# A nanobody against an archaeal acylphosphatase

The target was an acylphosphatase, a small enzyme that hydrolyses acyl phosphates, from a Candidatus Woesearchaeota archaeon. The binding site lay where a helix runs alongside a β-sheet. All structures were predicted and all effects on binding were estimated from them, with nothing measured.

Target sequence: MHGLWSKAQCKDADMIALSIIIKGRVQGVHYRRFAKQLADRLGLKGWIRNLENGDVEVLVQGARYKLEIFSEGLRKGPPNSRIDSIEIKKVKEDDFSGFSIIEQT

Starting nanobody (VHH), numbered sequentially along the chain rather than by an antibody scheme: QVQLVESGGGLVRPGGSLRLSCAASGSGIDLYDMGWYRQAPGKQRELVARISTDGSINYADSVKGRFTISRDNAKNAVYLQMNSLKPEDTAVYYCNAENLLDADEEYWGQGTQVTVSS

Structure prediction before any mutation:
């Protein structure tokens, strides 16, 4: 009987979804435009929005390798930004056609 | 690929304090759950403290209230503040990094010795 290689079982190789909270001077510094440009270049899907408390929230979905590059980009940020913390957790996948900036009240 | 180097160990009297540092290199740690483990001679390695990518923290019962873990992802570093040290805290302390996106991707430092003795 042959053993199966089940211990390297990733959920699948397609998609991982992350919820990200970015704290610092991240509003009014073109942070969302910066992040959208990076997500579009990487083919990542999801959205980004400003929160009322001054934070930025991202939901982003894609392949592991692309998410690693995106996370490094979020740490760097655009000129005039200051990133004080980035909090990340895995979340449930969803269907998105692209990466959008959300304008909500 | 992440490399981890611990520092800050040493000899201290009971009731003393030490601050351990773990410097990460090769990659940022934003996507890594970080932890401190310890191993005394002849004993199994045990969890001391863990700080997740979302900021949540977990301590071993034996160190609650005495030890504080923190991370500074901008400096690519993790810290363990150890107060009210006891002889039972004597061990080699290891930093650990586990990739949020792949739990099989795990890295260990070489360790730093902490000795609590009169």
């Amino acid at each position: 009987m042959h053993g199966l290689w089940s211990k390297a079982q990733c959920k699948d190789a397609d998609m991982i979804a992350l919820s990200i909270i970015i704290k610092g001077r991240v509003q009014g510094v073109h942070y969302r435009r910066f992040a959208k440009q990076l997500a579009d270049r990487l083919g990542l899907k999801g959205w980004i929005r400003n929160l009322e408390n001054g934070d930025v929230e991202v939901l982003v979905q894609g392949a592991r390798y692309k998410l690693e590059i995106f996370s490094e980009g979020l740490r760097k940020g655009p000129p005039n930004s200051r990133i004080d913390s980035i909090e990340i957790k895995k979340v449930k996948e969803d269907d998105f056609s692209g990466f959008s900036i959300i304008e909500q009240t | 690929q992440v490399q981890l180097v611990e520092s800050g160990g040493g000899l201290v009297r009971p009731g003393g304090s030490l601050r351990l540092s773990c410097a990460a290199s090769g990659s940022g740690i934003d996507l890594y759950d970080m932890g401190w483990y310890r191993q005394a001679p002849g004993k199994q390695r045990e969890l001391v403290a863990r700080i997740s990518t979302d900021g949540s923290i977990n301590y071993a019962d034996s160190v609650k209230g005495r030890f504080t873990i923190s991370r500074d992802n901008a400096k690519n570093a993790v810290y363990l503040q150890m107060n009210s040290l006891k002889p039972e805290d004597t061990a080699v302390y290891y930093c650990n990094a586990e990739n949020l996106l792949d739990a099989d991707e795990e890295y260990w430092g070489q360790g730093t010795q902490v000795t609590v003795s009169s």

The target's helix contributed Arg64, Leu67, Glu68, Ser71, Glu72 and Arg75, and its strands contributed Ile16, Leu18 and the stretch from Ile86 to Lys90. In the binder's CDR1, Asp30 formed a salt bridge with target Arg75, and Leu31 rested on Glu68, Ser71 and Ile88. In CDR2, Thr53 and Asp54 hydrogen-bonded to the backbone of target Ile88. In CDR3, Leu100 and Leu101 supplied nonpolar contacts, while Asp102 and Glu105 paired with target Arg64.

Each variant was built on the best design so far and compared with it.

## CDR3 and the neighbouring loops

The first variant combined L100I and D102E in CDR3, and predicted binding was weaker. Binder Leu100 had packed against target Ile88 and Lys90, whereas isoleucine only brushed these and Leu18. Glu102 kept the negative charge of aspartate but lost its salt bridge to target Arg64, perhaps because the longer side chain misplaced the carboxylate. Either change could have been responsible, and the starting design was retained.

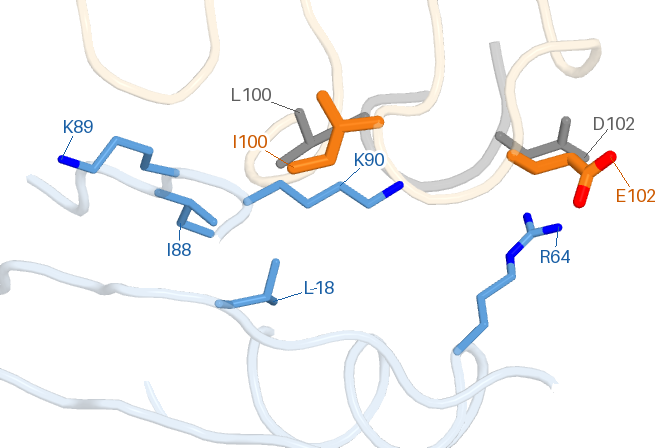
L100I and D102E near target Arg64, Ile88 and Lys90, with old side chains in gray, new ones in orange and target residues in blue. Here and below, any dashes link polar atoms that lie close in one sampled model; only those that persist from model to model count as bonds in the text.

Pairing E98R with L100I gave much lower predicted affinity. Binder Glu98 in CDR3 had made no consistent contact with the target, while Leu100 had lain against Ile88 and Lys90. The variant could not be placed reliably on the target, so there were no new contacts to show what the charge reversal or the altered branching had done.

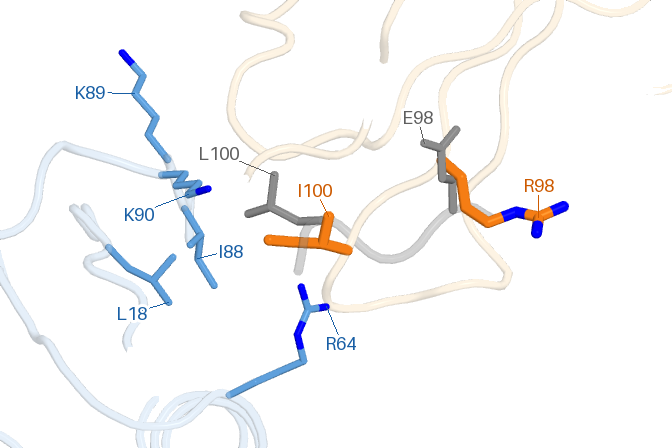
L100I and E98R, shown with target Leu18, Arg64, Ile88 and Lys90.

T53V in CDR2 with L101F in CDR3 was predicted to weaken binding sharply. Binder Thr53 had packed on target Ile88 and hydrogen-bonded to its backbone through both main chain and side chain. Valine has a similar shape but lacks the hydroxyl. Phenylalanine, meanwhile, may have been too bulky for the place Leu101 occupied against target Ile16 and Arg64. No dependable complex emerged to test either idea.

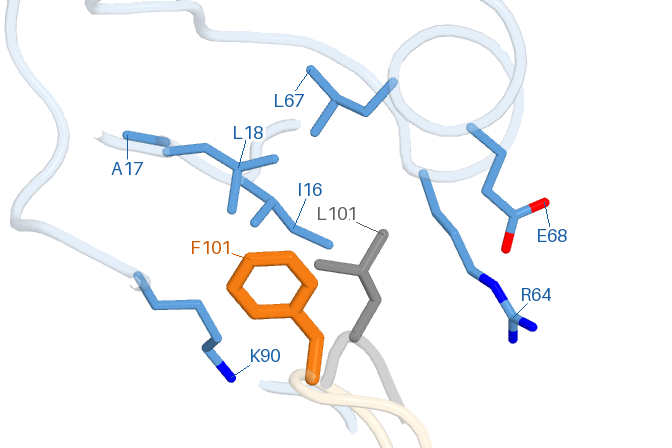
L101F laid onto the earlier design's pose, among target Ile16, Leu18, Arg64 and Leu67.

With D30M in CDR1 and N99Y in CDR3, predicted binding was essentially unchanged. Methionine gave up the salt bridge to target Arg75 and instead packed against Ser71, Arg75, Ile86 and Ile88. Binder Asn99 had only grazed target Arg64 and Glu68, but tyrosine leaned on the former and hydrogen-bonded to the latter. Binder Leu31 lost its contact with Ser71. Gains and losses may have cancelled, and neither replacement was kept.

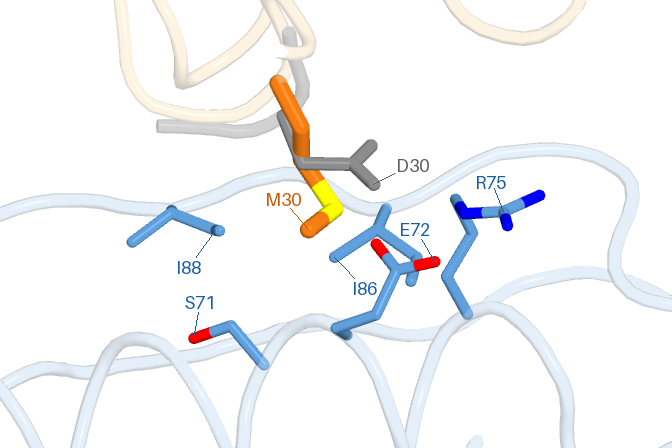
D30M beside target Ser71, Arg75, Ile86 and Ile88.

The predicted effect of L100V with E105D was strongly negative. Both replacements shortened a CDR3 side chain by one carbon. Valine may have fallen short of target Ile88 and Lys90, and aspartate may have been unable to reach Arg64 as Glu105 had. These remained inferences, since the binder no longer settled into a credible position.

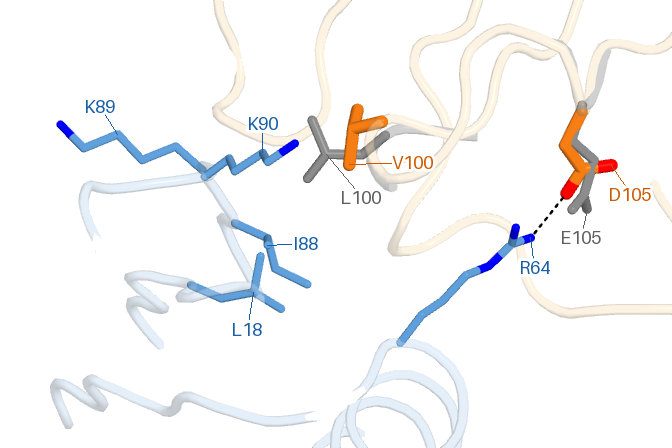
L100V and E105D near target Arg64, Ile88 and Lys90.

S27P in CDR1 with T53S in CDR2 also made predicted binding far weaker. Binder Ser27 had scarcely reached target Glu72, but proline restricts the backbone and could have reshaped the loop. Serine at 53 kept a hydroxyl while dropping the methyl group that may have helped threonine sit against target Ile88. The modelled arrangement was too uncertain to separate these possibilities.

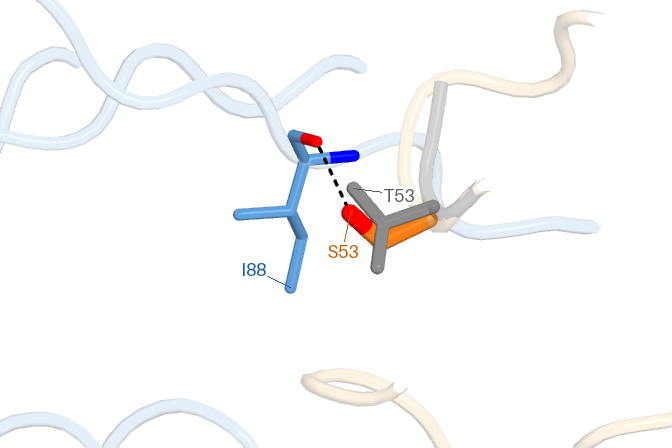
T53S next to target Ile88.

L101I on its own lowered predicted affinity. Isoleucine packed on target Ile16 and Arg64, just as leucine had, but elsewhere binder Leu31 lost contact with target Ser71 and binder Leu100 with Ile88. Moving the branch closer to the backbone may have shifted how the loops sat in this particular design.

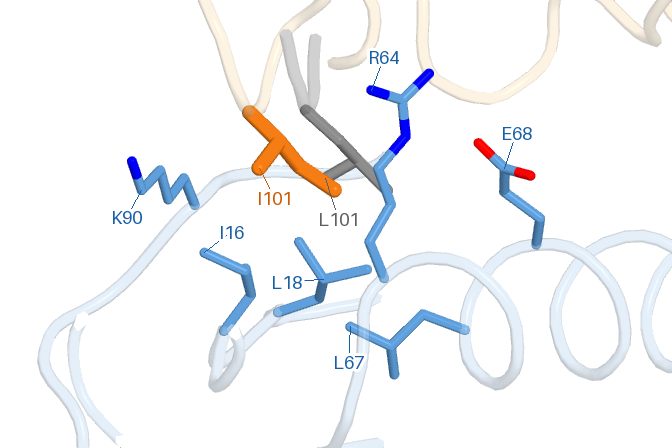
L101I with target Ile16, Leu18, Arg64 and Lys90.

D54G in CDR2 together with E105L in CDR3 had a large negative predicted effect, leaving no trustworthy complex. Binder Asp54 had bonded to target Ile88 through its backbone, which glycine could still do, although with more flexibility. Leucine at 105 could not replace the salt bridge to target Arg64. The starting sequence remained the best design so far.

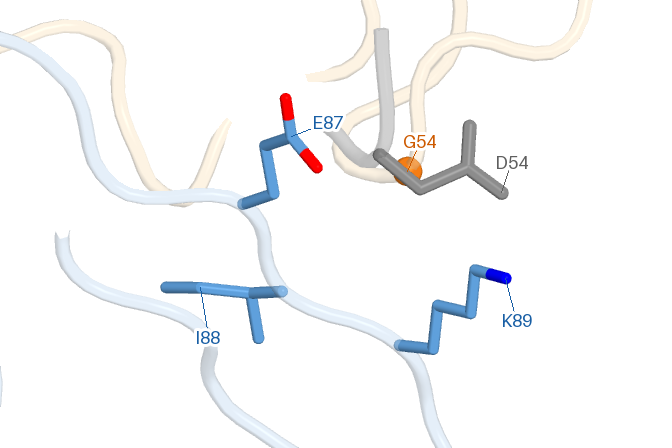
D54G alongside target Glu87, Ile88 and Lys89.

## CDR1, CDR3 and the helix face

D30I in CDR1 with L100I in CDR3 was predicted to strengthen binding. Ile30 traded the salt bridge to target Arg75 for packing against Ser71, Arg75, Ile86 and Ile88, a patch where the isoleucines and the aliphatic stem of arginine suit a nonpolar partner. Ile100 touched target Ile88 and Lys90 only lightly, and binder Leu31 again lost Ser71. The contacts pointed to position 30 as the likelier source of the gain, though D30I was not tested alone and the similar contacts of methionine had brought no net benefit in their pairing. Both replacements were carried forward.

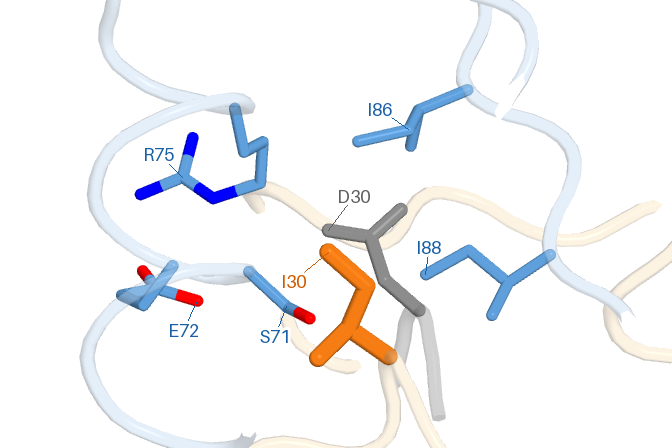
D30I against target Ser71, Arg75, Ile86 and Ile88.

Adding G28S in CDR1 and L101I in CDR3 raised predicted affinity further. Binder Gly28 had made no lasting contact, whereas serine packed against target Glu72 and hydrogen-bonded to it, a natural match of hydroxyl and carboxylate. Ile101 stayed on target Ile16 and Arg64 and gained a backbone hydrogen bond to Lys90. Binder Tyr32 also acquired a hydrogen bond to Arg64. Since L101I had been unfavorable in the starting design, either serine outweighed its cost or the new surroundings suited it better. This variant became the best design so far.

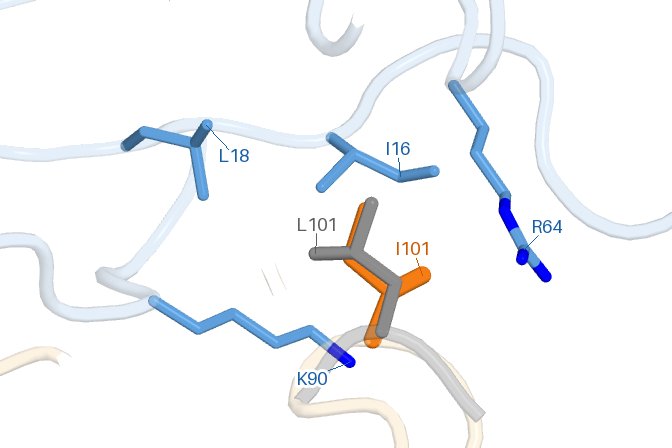
L101I among target Ile16, Leu18, Arg64 and Lys90.

Predicted binding was much weaker with L31Y in CDR1 and N99Y in CDR3. Binder Leu31 had by then been packed against target Leu18, Glu68 and Ile88, between helix and sheet, while Asn99 barely reached Arg64. The variant had no convincing binding mode. Tyr99 had been accommodated in an earlier variant, so crowding by the ring at 31 was the more plausible cause, though unproven.

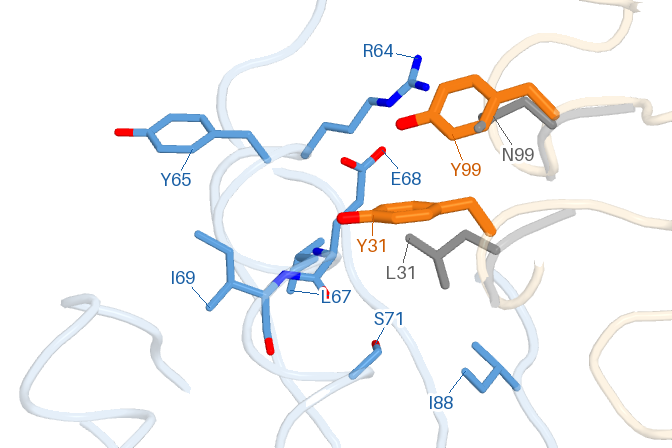
L31Y and N99Y laid onto the earlier design's pose, near target Arg64, Glu68, Ser71 and Ile88.

## CDR2 and the target strand

Combining T53V and D54M in CDR2 reduced predicted affinity greatly. Valine again removed the hydroxyl that bonded to the backbone of target Ile88. Methionine removed a negative charge from beside target Lys89, against which binder Asp54 had been packing. Both losses could have loosened the loop's hold on the strand, but no reliable structure was obtained.

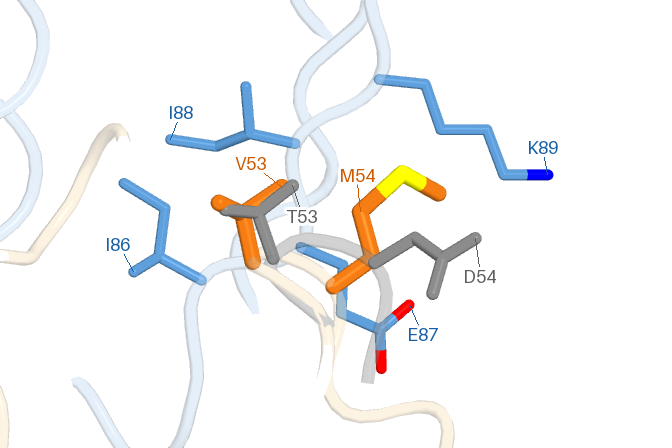
D54M and T53V laid onto the earlier design's pose, along target Ile86 to Lys89.

For D54E in CDR2 with I100R in CDR3, the predicted effect was likewise strongly negative, and the binder's placement was uncertain. Glutamate preserved the charge next to target Lys89 but lengthened the side chain. Binder Ile100 had made only glancing contact with target Leu18, Ile88 and Lys90, and a long, positive arginine may have been unwelcome near that nonpolar surface and lysine.

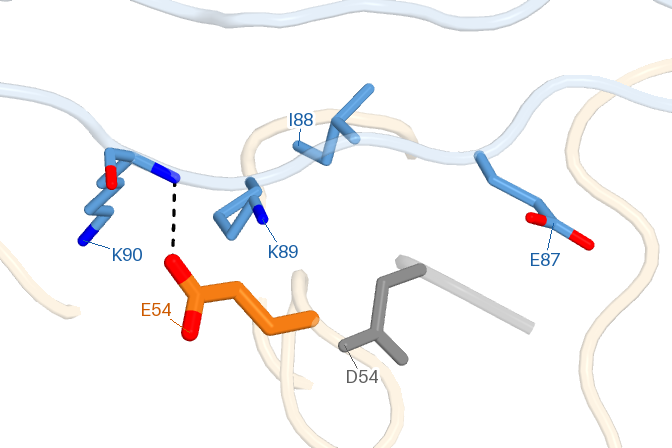
D54E with target Glu87, Ile88, Lys89 and Lys90.

## The helix–sheet groove and the periphery

S28N with L31F, both in CDR1, was predicted to weaken binding considerably. Asn28 kept the hydrogen bond to target Glu72 but not the packing. Phe31 contacted target Glu68, Ser71 and Ile88, and no longer reached Leu18. Binder Ile30 also lost contact with Glu72, and Tyr32 lost its hydrogen bond to Arg64. Larger side chains may have lifted the loop out of position.

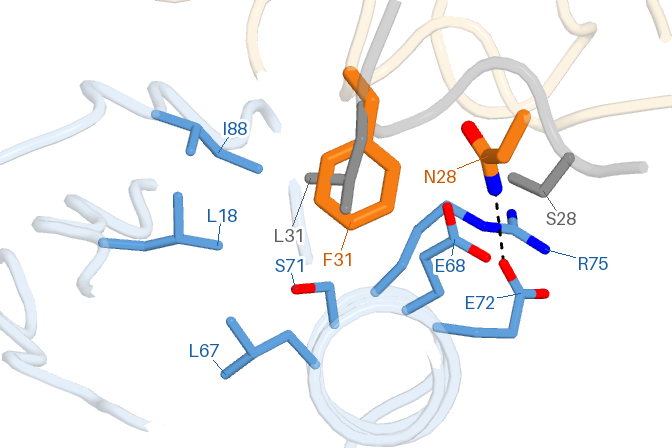
L31F and S28N near target Leu18, Glu68, Ser71, Glu72 and Ile88.

E98R alone gave stronger predicted binding and was carried forward. Neither glutamate nor arginine at this CDR3 position made steady contact with the target, so the contacts did not explain the gain. The same replacement had fared very poorly when combined with L100I in the starting design. Ile100 was present here too, which suggested that the intervening replacements had changed what the loop could tolerate.

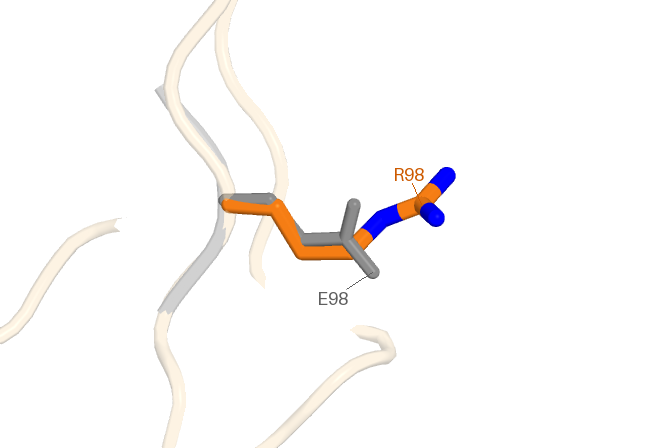
E98R, with no target residue close enough to be drawn.

With I30G in CDR1, predicted affinity fell steeply. Binder Ile30 had covered target Ser71, Glu72, Arg75, Ile86 and Ile88, whereas glycine only skimmed Ile88. This single replacement isolated the importance of position 30, probably through lost packing and perhaps through added loop flexibility. Isoleucine was retained.

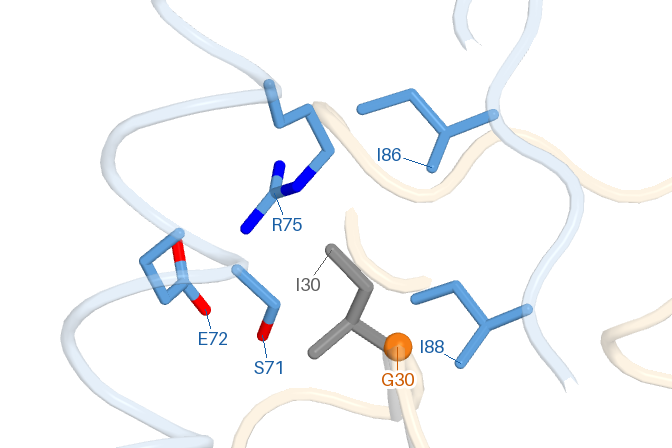
I30G beside target Ser71, Glu72, Arg75, Ile86 and Ile88.

## The interface as a whole

The best design overall carried G28S, D30I, E98R, L100I and L101I. Its predicted binding was far stronger than that of the starting nanobody, and its interface was modelled with confidence.

Final sequence: QVQLVESGGGLVRPGGSLRLSCAASGSSIILYDMGWYRQAPGKQRELVARISTDGSINYADSVKGRFTISRDNAKNAVYLQMNSLKPEDTAVYYCNARNIIDADEEYWGQGTQVTVSS

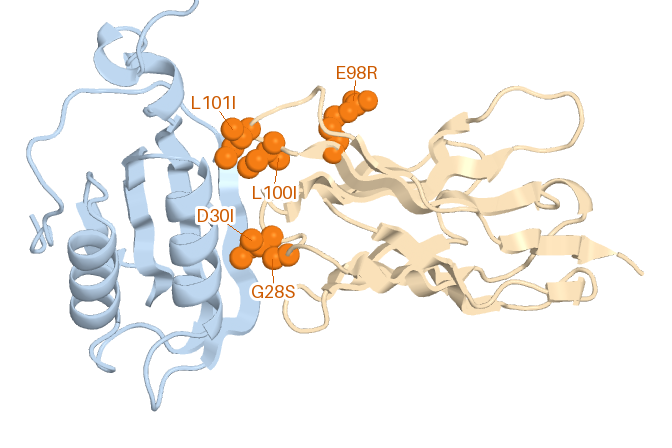
The whole final complex, with the target in pale blue, the binder in pale orange and side chains that differ from the start as orange spheres.

The predictions favored a CDR1 that fitted closely between helix and sheet. That meant a nonpolar isoleucine at binder position 30 over target Arg75, Ile86 and Ile88, leucine at 31, and a small hydrogen-bonding serine at 28 facing target Glu72. In CDR2, they favored keeping Thr53 and Asp54 against the backbone of target Ile88. Target Arg64 was served by the charge of binder Glu105, a hydrogen bond from Tyr32 and aliphatic packing from Ile101. Arg98 helped without touching the target, but its value, like that of Ile101, appeared to depend on the surrounding sequence.

The clearest change to avoid was stripping the side chain from position 30. The predictions also disfavored every variant with an aromatic ring at 31 or 101, valine or arginine at 100, or a replacement at 53, 54, 102 or 105, although each of those changes was tested only alongside another.